The target is a YciI family protein from Leucobacter aridicollis.

Target sequence: MDQPAQKSNLMHILRLEYTGAESEAEPHITGHVDYLERNHARGVFLISGQTVPTEHGGVIIATGVSRREIEAISQTDPFVVAGVGRYTVTTFECGRVSSAVAL

Starting nanobody binder, numbered sequentially along the chain: QVQLQESGGGLVQPGGSLRLSCAASGSTISTYLLGWYRQDPGKGRELVALINTEGDTSYAGSVKGRFTISRDNAKNTVYLEMSSLKPEDTAVYYCNALRVDDDGTEYDFWGQGTQVTVSS

Modelled complex:
């Protein structure tokens, strides 16, 4: 018997912070960018960018997966694997969306 | 290792319906995030729909309300029900299975694709 489809309104904010100096992440930037590009192509990452100023890390907005799944995905980040970055995840129900945003 | 095989594609008139199936072998899909993607010749693949291990779904805006993804873990199969088909839905449709283990290892498998053509 087919499992019925369920609509998901969950979104996740992934807040990346450096564990030390921003420069310590430099050797891992290429892998980090690949990780971002792959997950954007999967449709899981919708928006990502560096903080302003950049030493405070980055932000990713994600969808289409559970809290547990997005936490597992975040652990694939080469910054995390190398110990130069870590994530805090906030999960929320998407309530209001401007008509200017295509979700 | 998971092996995926899509079926159910074909030629259909605008406004018509098709049901795509993706049968998995080699391992159970119960722990995988499953998805359907589509690709026009010469372009990149685009997300159509996702269904996670808990059954939550996500859809591209262009197909929302017309397409439904579902999973049947007992049959090791993921489905895409397509209705109100339009010529712009013409593409090769691929299924995908992704699992990320606690140690960060990714298992990411793709099918070979099935052609959907929407034309008079």
């Amino acid at each position: 018997m087919d499992q019925p489809a369920q609509k998901s309104n969950l979104m996740h904010i992934l807040r990346l912070e450096y564990t030390g100096a921003e420069s310590e992440a430099e050797p891992h930037i290429t892998g980090h960018v690949d990780y971002l590009e792959r997950n954007h192509a999967r449709g899981v990452f919708l928006i990502s960018g560096q903080t302003v100023p950049t030493e405070h890390g980055g932000v990713i907005i994600a969808t289409g997966v559970s809290r547990r799944e997005i936490e597992a995905i975040s652990q694939t980040d080469p910054f995390v694997v190398a110990g130069v970055g870590r994530y805090t995840v906030t999960t929320f129900e998407c309530g209001r969306v401007s008509s200017a945003v295509a979700l | 290792q998971v092996q995926l095989q899509e079926s159910g594609g074909g030629l259909v008139q605008p406004g018509g319906s098709l049901r795509l199936s993706c049968a998995a072998s080699g391992s159970t899909i119960s722990t995988y995030l499953l998805g359907w993607y589509r690709q026009d010749p010469g372009k990149g693949r685009e997300l159509v729909a996702l269904i996670n291990t808990e059954g939550d779904t996500s859809y591209a805006g262009s197909v929302k309300g017309r397409f439904t993804i579902s999973r049947d873990n007992a049959k090791n199969t993921v489905y895409l029900e397509m209705s109100s088909l339009k010529p712009e839905d013409t593409a090769v449709y691929y299924c995908n299975a992704l699992r990320v283990d606690d140690d960060g290892t990714e298992y990411d498998f793709w099918g070979q694709g099935t052609q959907v053509t929407v034309s008079s």

All structures and binding outcomes here are computed, and none has been tested by experiment.

## Trial 1: position 54

Aspartate in place of the binder's Glu54 severely compromises predicted affinity. In the parent sequence, this CDR2 residue hydrogen-bonds through its backbone to the target's Gln6. The variant has no reliable bound model. Aspartate keeps both backbone and charge, so the old contact does not explain the loss.

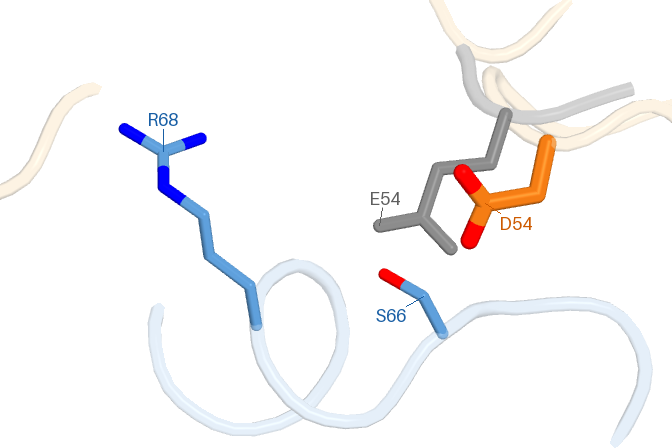
Aspartate in place of Glu54 near the target's Ser66 and Arg68, with the old side chain gray, the new one orange and target residues blue. Only one of the repeated predictions is pictured each time, with dashes for its possible hydrogen bonds; the discussion ignores those that don't recur across predictions.

## Trial 2: positions 56 and 106

With asparagine in place of Asp56 and isoleucine in place of Glu106, affinity is predicted to fall sharply. Asp56 in CDR2 rests against the target's Ser8, while Glu106 in CDR3 meets its Thr76 and forms salt bridges with its Arg38 and Arg42. Both negative charges go and the docking becomes uncertain, but neither substitution can be blamed alone.

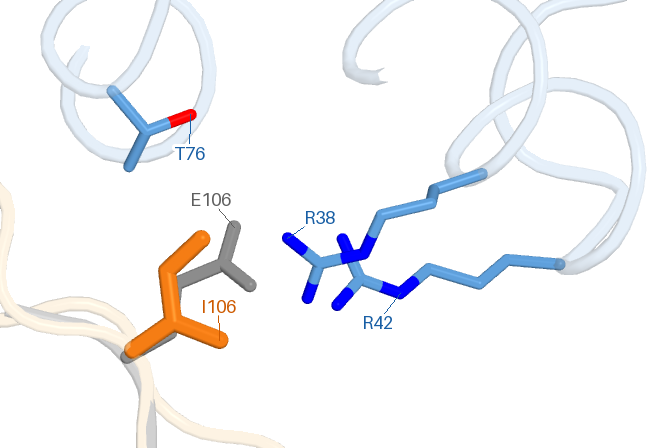
Isoleucine in place of Glu106, overlaid on the parent's pose, with the target's Arg38, Arg42 and Thr76.

## Trial 3: position 55

Against the parent sequence, valine in place of Gly55 likely loses heavily on binding. Gly55 makes a backbone-to-backbone hydrogen bond with the target's Gln6, and the variant finds no dependable placement. Glycine allows backbone angles that branched valine resists, which may matter in this CDR2 turn.

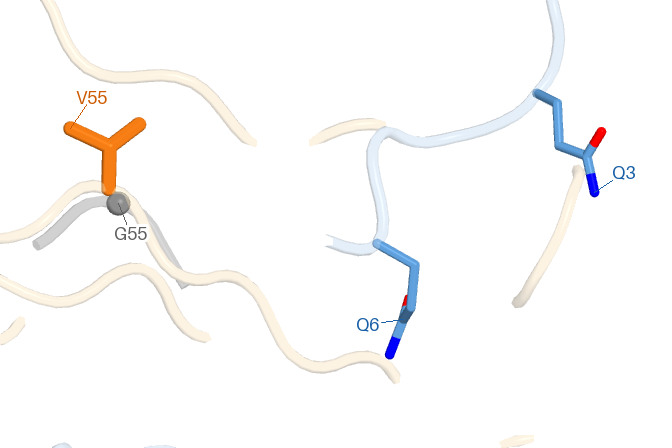
Valine in place of Gly55, with the target's Gln3 and Gln6.

## Trial 4: position 53

If isoleucine is put in place of Thr53, the binder is expected to bind worse. Thr53 holds the target's Glu69 through both backbone and side chain, and isoleucine keeps only the backbone hydrogen bond. The missing hydroxyl, a good partner for a carboxylate, probably accounts for the loss.

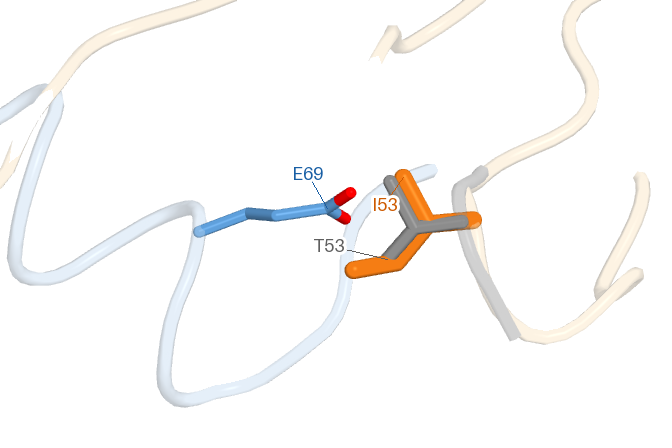
Isoleucine in place of Thr53, with the target's Glu69.

## Trial 5: positions 52 and 98

On this prediction, serine in place of Asn52 and glutamine in place of Leu98 would make binding much weaker. Asn52 hydrogen-bonds to the target's Glu69, and Leu98 in CDR3 leans on its Arg42. No trustworthy complex emerges. Serine's shorter reach or glutamine's polarity could be responsible.

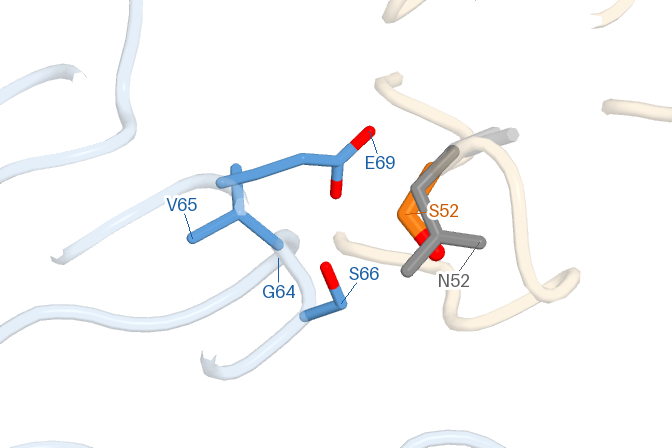
Serine in place of Asn52, with the target's Gly64, Val65, Ser66 and Glu69.

## Trial 6: positions 52, 53 and 100

Threonine in place of Asn52, valine in place of Thr53 and isoleucine in place of Val100 together cut predicted affinity drastically. The first two alter the side chains that hydrogen-bond to the target's Glu69. The third enlarges a residue nestled against its helical Ala72, Ile73 and Thr76. Without a credible bound model, these effects cannot be separated.

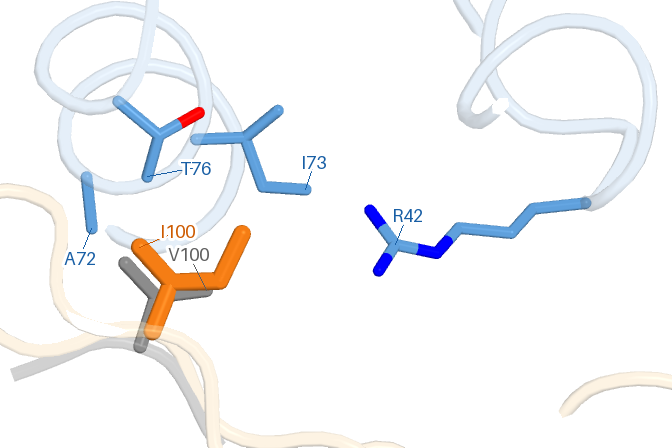
Isoleucine in place of Val100, overlaid on the parent's pose, with the target's Arg42, Ala72, Ile73 and Thr76.

## Trial 7: positions 58 and 108

With tyrosine in place of Ser58 and lysine in place of Asp108, computed affinity drops steeply. Ser58 only grazes the target's Thr63 and Gly64, whereas Asp108 forms a salt bridge with its Arg42. The variant cannot be placed with confidence. Lysine could repel the arginine, although tyrosine's bulk may also contribute.

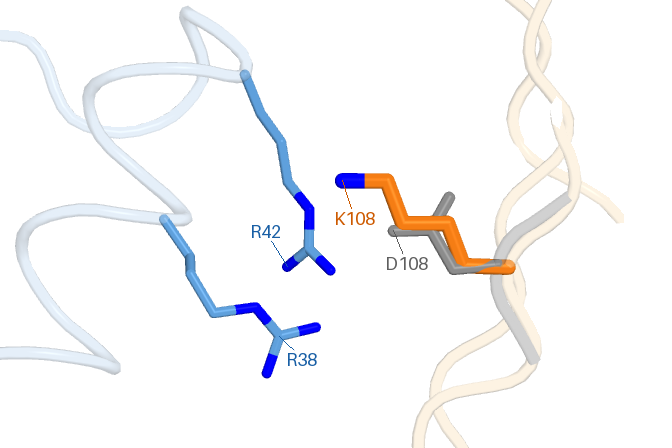
Lysine in place of Asp108, overlaid on the parent's pose, with the target's Arg38 and Arg42.

## Trial 8: positions 98, 104 and 106

Against the parent sequence, phenylalanine in place of Leu98, proline in place of Gly104 and isoleucine in place of Glu106 likely win on binding. Phe98 keeps the contact with the target's Arg42 and also reaches its Ile73. Pro104 settles against the target's Gln75 and Thr76, which glycine only brushed. Ile106 gives up the salt bridges but stays on Thr76, and the binder's Asn52 loses its packing against the target's Glu69.

Broader nonpolar contact along the helix plausibly outweighs these losses, though the credit belongs to the group. Isoleucine at 106, also present in trial 2, is evidently acceptable in this company. All three substitutions enter the parent sequence.

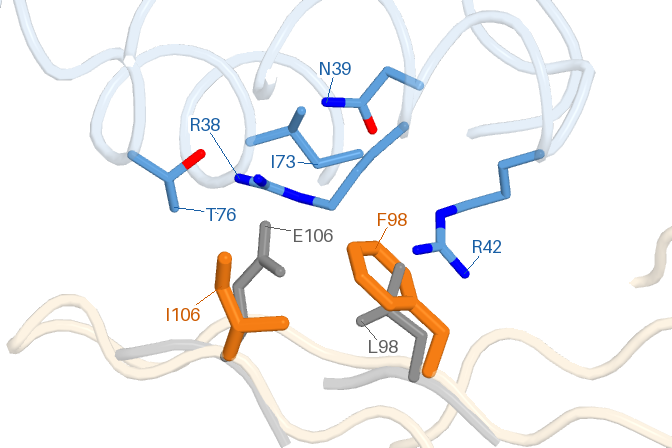
Isoleucine in place of Glu106 and phenylalanine in place of Leu98, with the target's Arg38, Asn39, Arg42, Ile73 and Thr76.

## Trial 9: positions 57 and 58

If isoleucine goes in place of Thr57 and threonine in place of Ser58, the binder is predicted to bind better. Thr57 by now only skims the target's Ser8, while Ile57 makes a backbone hydrogen bond to its Lys7. Position 58 still just brushes the target's Gly64. The binder's Asn52 gains contact with the target's Val65 and a hydrogen bond to its Glu69, suggesting that CDR2 sits better as a whole. Both substitutions are carried forward.

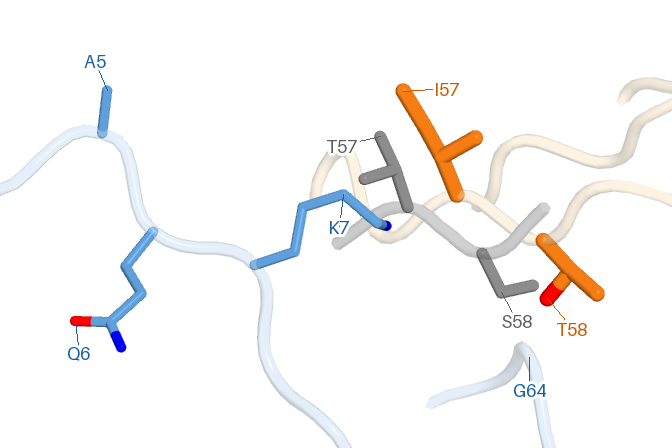
Isoleucine in place of Thr57 and threonine in place of Ser58, with the target's Ala5, Gln6, Lys7 and Gly64.

## Trial 10: positions 33, 55 and 58

On this prediction, phenylalanine in place of Leu33 and tyrosine in place of both Gly55 and Thr58 would make binding far weaker. Leu33 in CDR1 lies against the target's Val65, Gly55 now has no consistent partner, and Thr58 is marginal. No convincing complex forms. The rings may crowd the interface or distort CDR2.

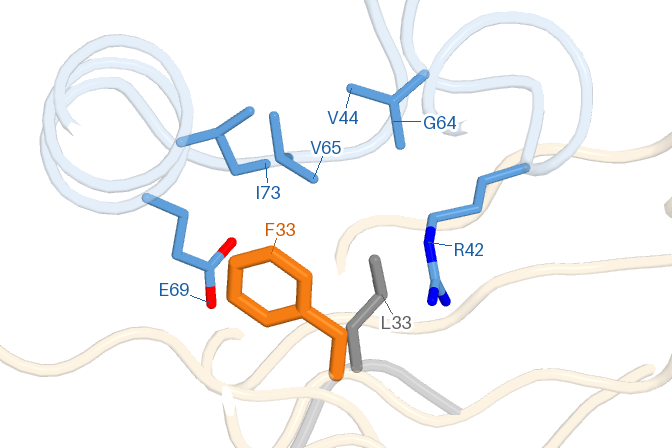
Phenylalanine in place of Leu33, with the target's Arg42, Val44, Gly64, Val65, Glu69 and Ile73.

## Trial 11: position 50

Phenylalanine in place of Leu50 boosts predicted affinity. Leucine in this CDR2 position scarcely reaches the target's Arg42, Val44 and Gly64, but the ring lies against its Gly43, Val44 and Gly64. Glycines leave the backbone exposed, which probably suits a flat aromatic face. Although the binder's Leu33 loses contact with the target's Val65, Phe50 joins the parent sequence.

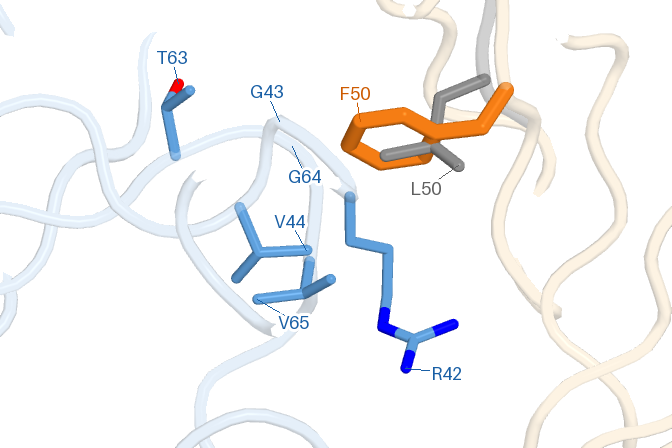
Phenylalanine in place of Leu50, with the target's Arg42, Gly43, Val44, Thr63, Gly64 and Val65.

## Trial 12: positions 100 and 101

With alanine in place of Val100 and tyrosine in place of Asp101, modelled affinity decreases. Ala100 keeps the target's Ala72 and Ile73 but no longer reaches its Thr76. Tyr101 merely grazes Ala72, where aspartate had no steady partner, and the binder's Pro104 slips off the target's Gln75. Thinner coverage of the helix is a likely cause.

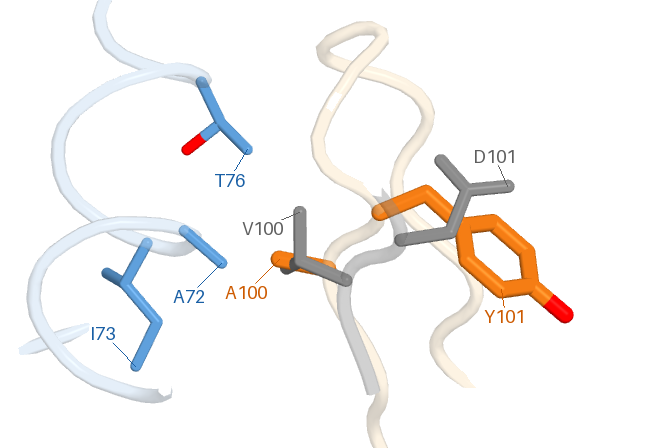
Alanine in place of Val100 and tyrosine in place of Asp101, with the target's Ala72, Ile73 and Thr76.

## Trial 13: position 100

Against the parent sequence, leucine in place of Val100 likely loses on binding by a wide margin. Leucine keeps the target's Ala72 and Ile73 but trades its Thr76 for Glu69, which the binder's Leu33 now also meets. The binder's Phe50 shifts from the target's Gly43 and Gly64 toward Val65. The longer side chain seems to push the binder out of register.

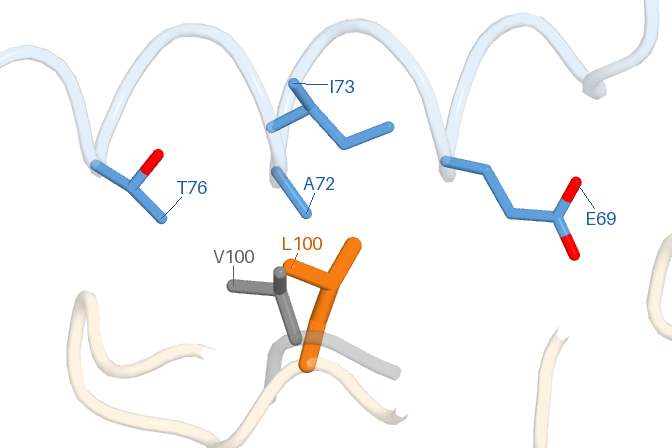
Leucine in place of Val100, with the target's Glu69, Ala72, Ile73 and Thr76.

## Trial 14: positions 54 and 100

If aspartate goes in place of Glu54 and tryptophan in place of Val100, the binder is expected to bind much worse. Glu54 only brushes the target's Ser66, whereas Asp54 forms a salt bridge with its Arg68 but sits near the like charge of Glu69. Trp100, like leucine, exchanges the target's Thr76 for Glu69, while the binder's Leu33 regains the target's Val65. Either repulsion or a poor fit could outweigh the gains.

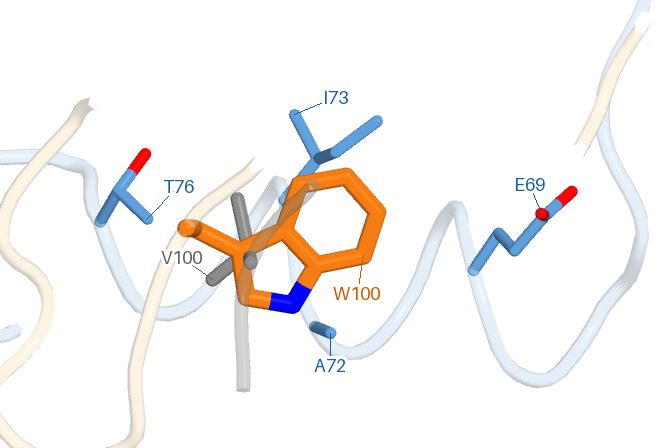
Tryptophan in place of Val100, with the target's Glu69, Ala72, Ile73 and Thr76.

## Trial 15: position 56

On this prediction, asparagine in place of Asp56 would leave binding about the same. Both residues only skim the target's Lys7, Ser8 and Gly64, with asparagine also brushing Gln6. The charge appears dispensable here, although trial 2 tested it in a different background. The parent sequence keeps Asp56.

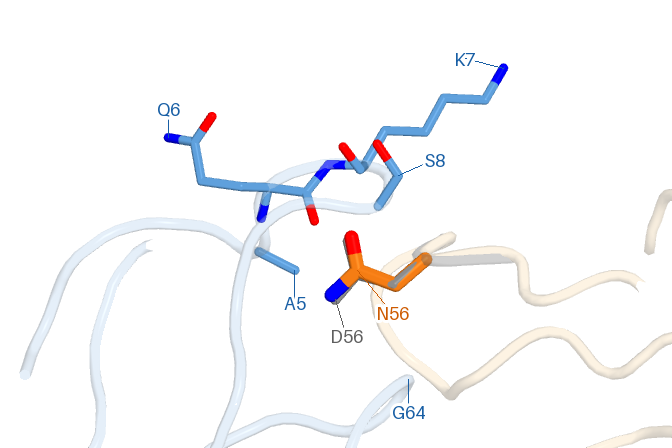
Asparagine in place of Asp56, with the target's Ala5, Gln6, Lys7, Ser8 and Gly64.

## Trial 16: positions 50, 100 and 101

Aspartate in place of Phe50 and alanine in place of both Val100 and Asp101 badly compromise predicted affinity. A small charged group replaces the ring on the target's Gly43, Val44 and Gly64, and the side chain on its helix shrinks, while Asp101 has no regular contact to lose. No reliable complex remains, perhaps because both nonpolar patches suffer together.

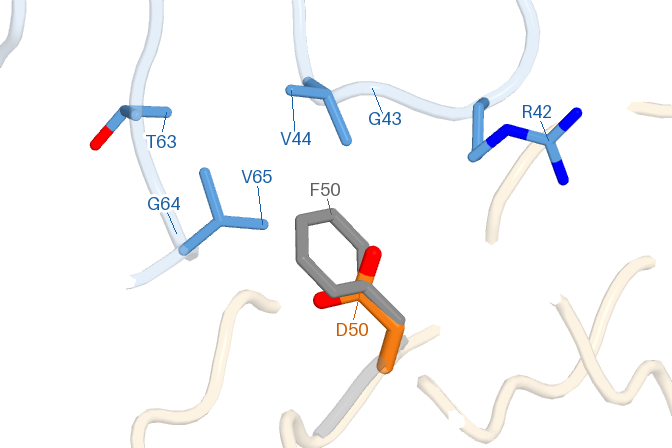
Aspartate in place of Phe50, overlaid on the parent's pose, with the target's Arg42, Gly43, Val44, Thr63, Gly64 and Val65.

## Trial 17: positions 96 and 98

With phenylalanine in place of Asn96 and tyrosine in place of Phe98, predicted affinity falls a long way. Phe96 loses asparagine's slight contact with the target's Arg42, while Tyr98 still meets Arg42 and Ile73. Elsewhere, the binder's Phe50, Val100 and Pro104 lose the target's Gly43, Thr76 and Gln75, respectively. Phe50 gains the target's Val65 and the binder's Glu54 bonds to its Ser66, so the added bulk may shift the whole binder.

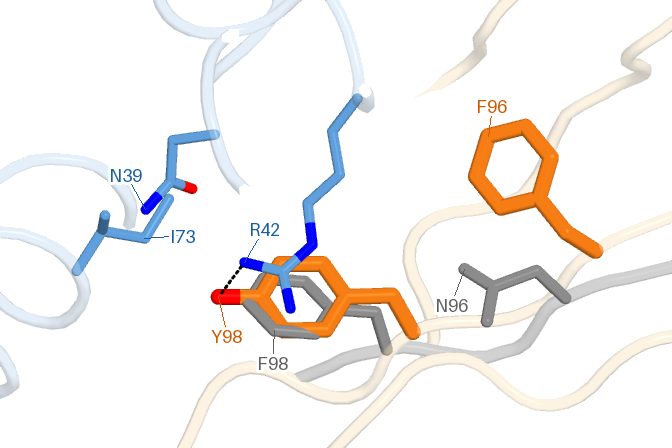
Tyrosine in place of Phe98 and phenylalanine in place of Asn96, with the target's Asn39, Arg42 and Ile73.

## What the target wants

The best design comes from trial 11 and carries Phe50, Ile57, Thr58, Phe98, Pro104 and Ile106. It has a confidently modelled interface and is predicted to bind far better than the starting nanobody.

Final sequence: QVQLQESGGGLVQPGGSLRLSCAASGSTISTYLLGWYRQDPGKGRELVAFINTEGDITYAGSVKGRFTISRDNAKNTVYLEMSSLKPEDTAVYYCNAFRVDDDPTIYDFWGQGTQVTVSS

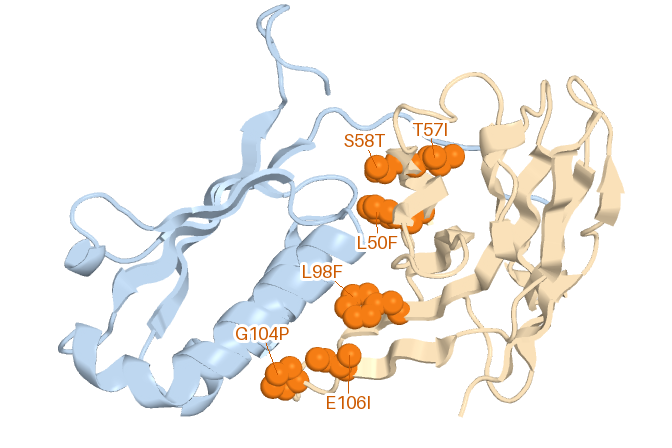
The final complex, with the target pale blue, the binder pale orange and side chains that differ from the start as orange spheres.

The predictions favor nonpolar coverage of the target's helix from Ala72 to Thr76, supplied by the binder's Phe98, Val100, Pro104 and Ile106, with valine the best size tried at 100. They also favor an aromatic ring at binder position 50, over the target's Gly43, Val44 and Gly64.

Polar contacts center on the target's Glu69 and Arg42. Glu69 is served by hydrogen-bonding side chains, the binder's Asn52 and Thr53. Arg42 takes a backbone hydrogen bond from the binder's framework Tyr37, packing from Phe98 and a salt bridge from Asp108.

In the binder, the predictions argue against leucine at 100, aspartate at 54, valine at 55 and losing the hydroxyl at 53. Alanine or larger residues at 100, aspartate at 50, lysine at 108 and tyrosine at 58 or 98 also look best avoided, though apart from leucine at 100 these were tried only alongside other substitutions.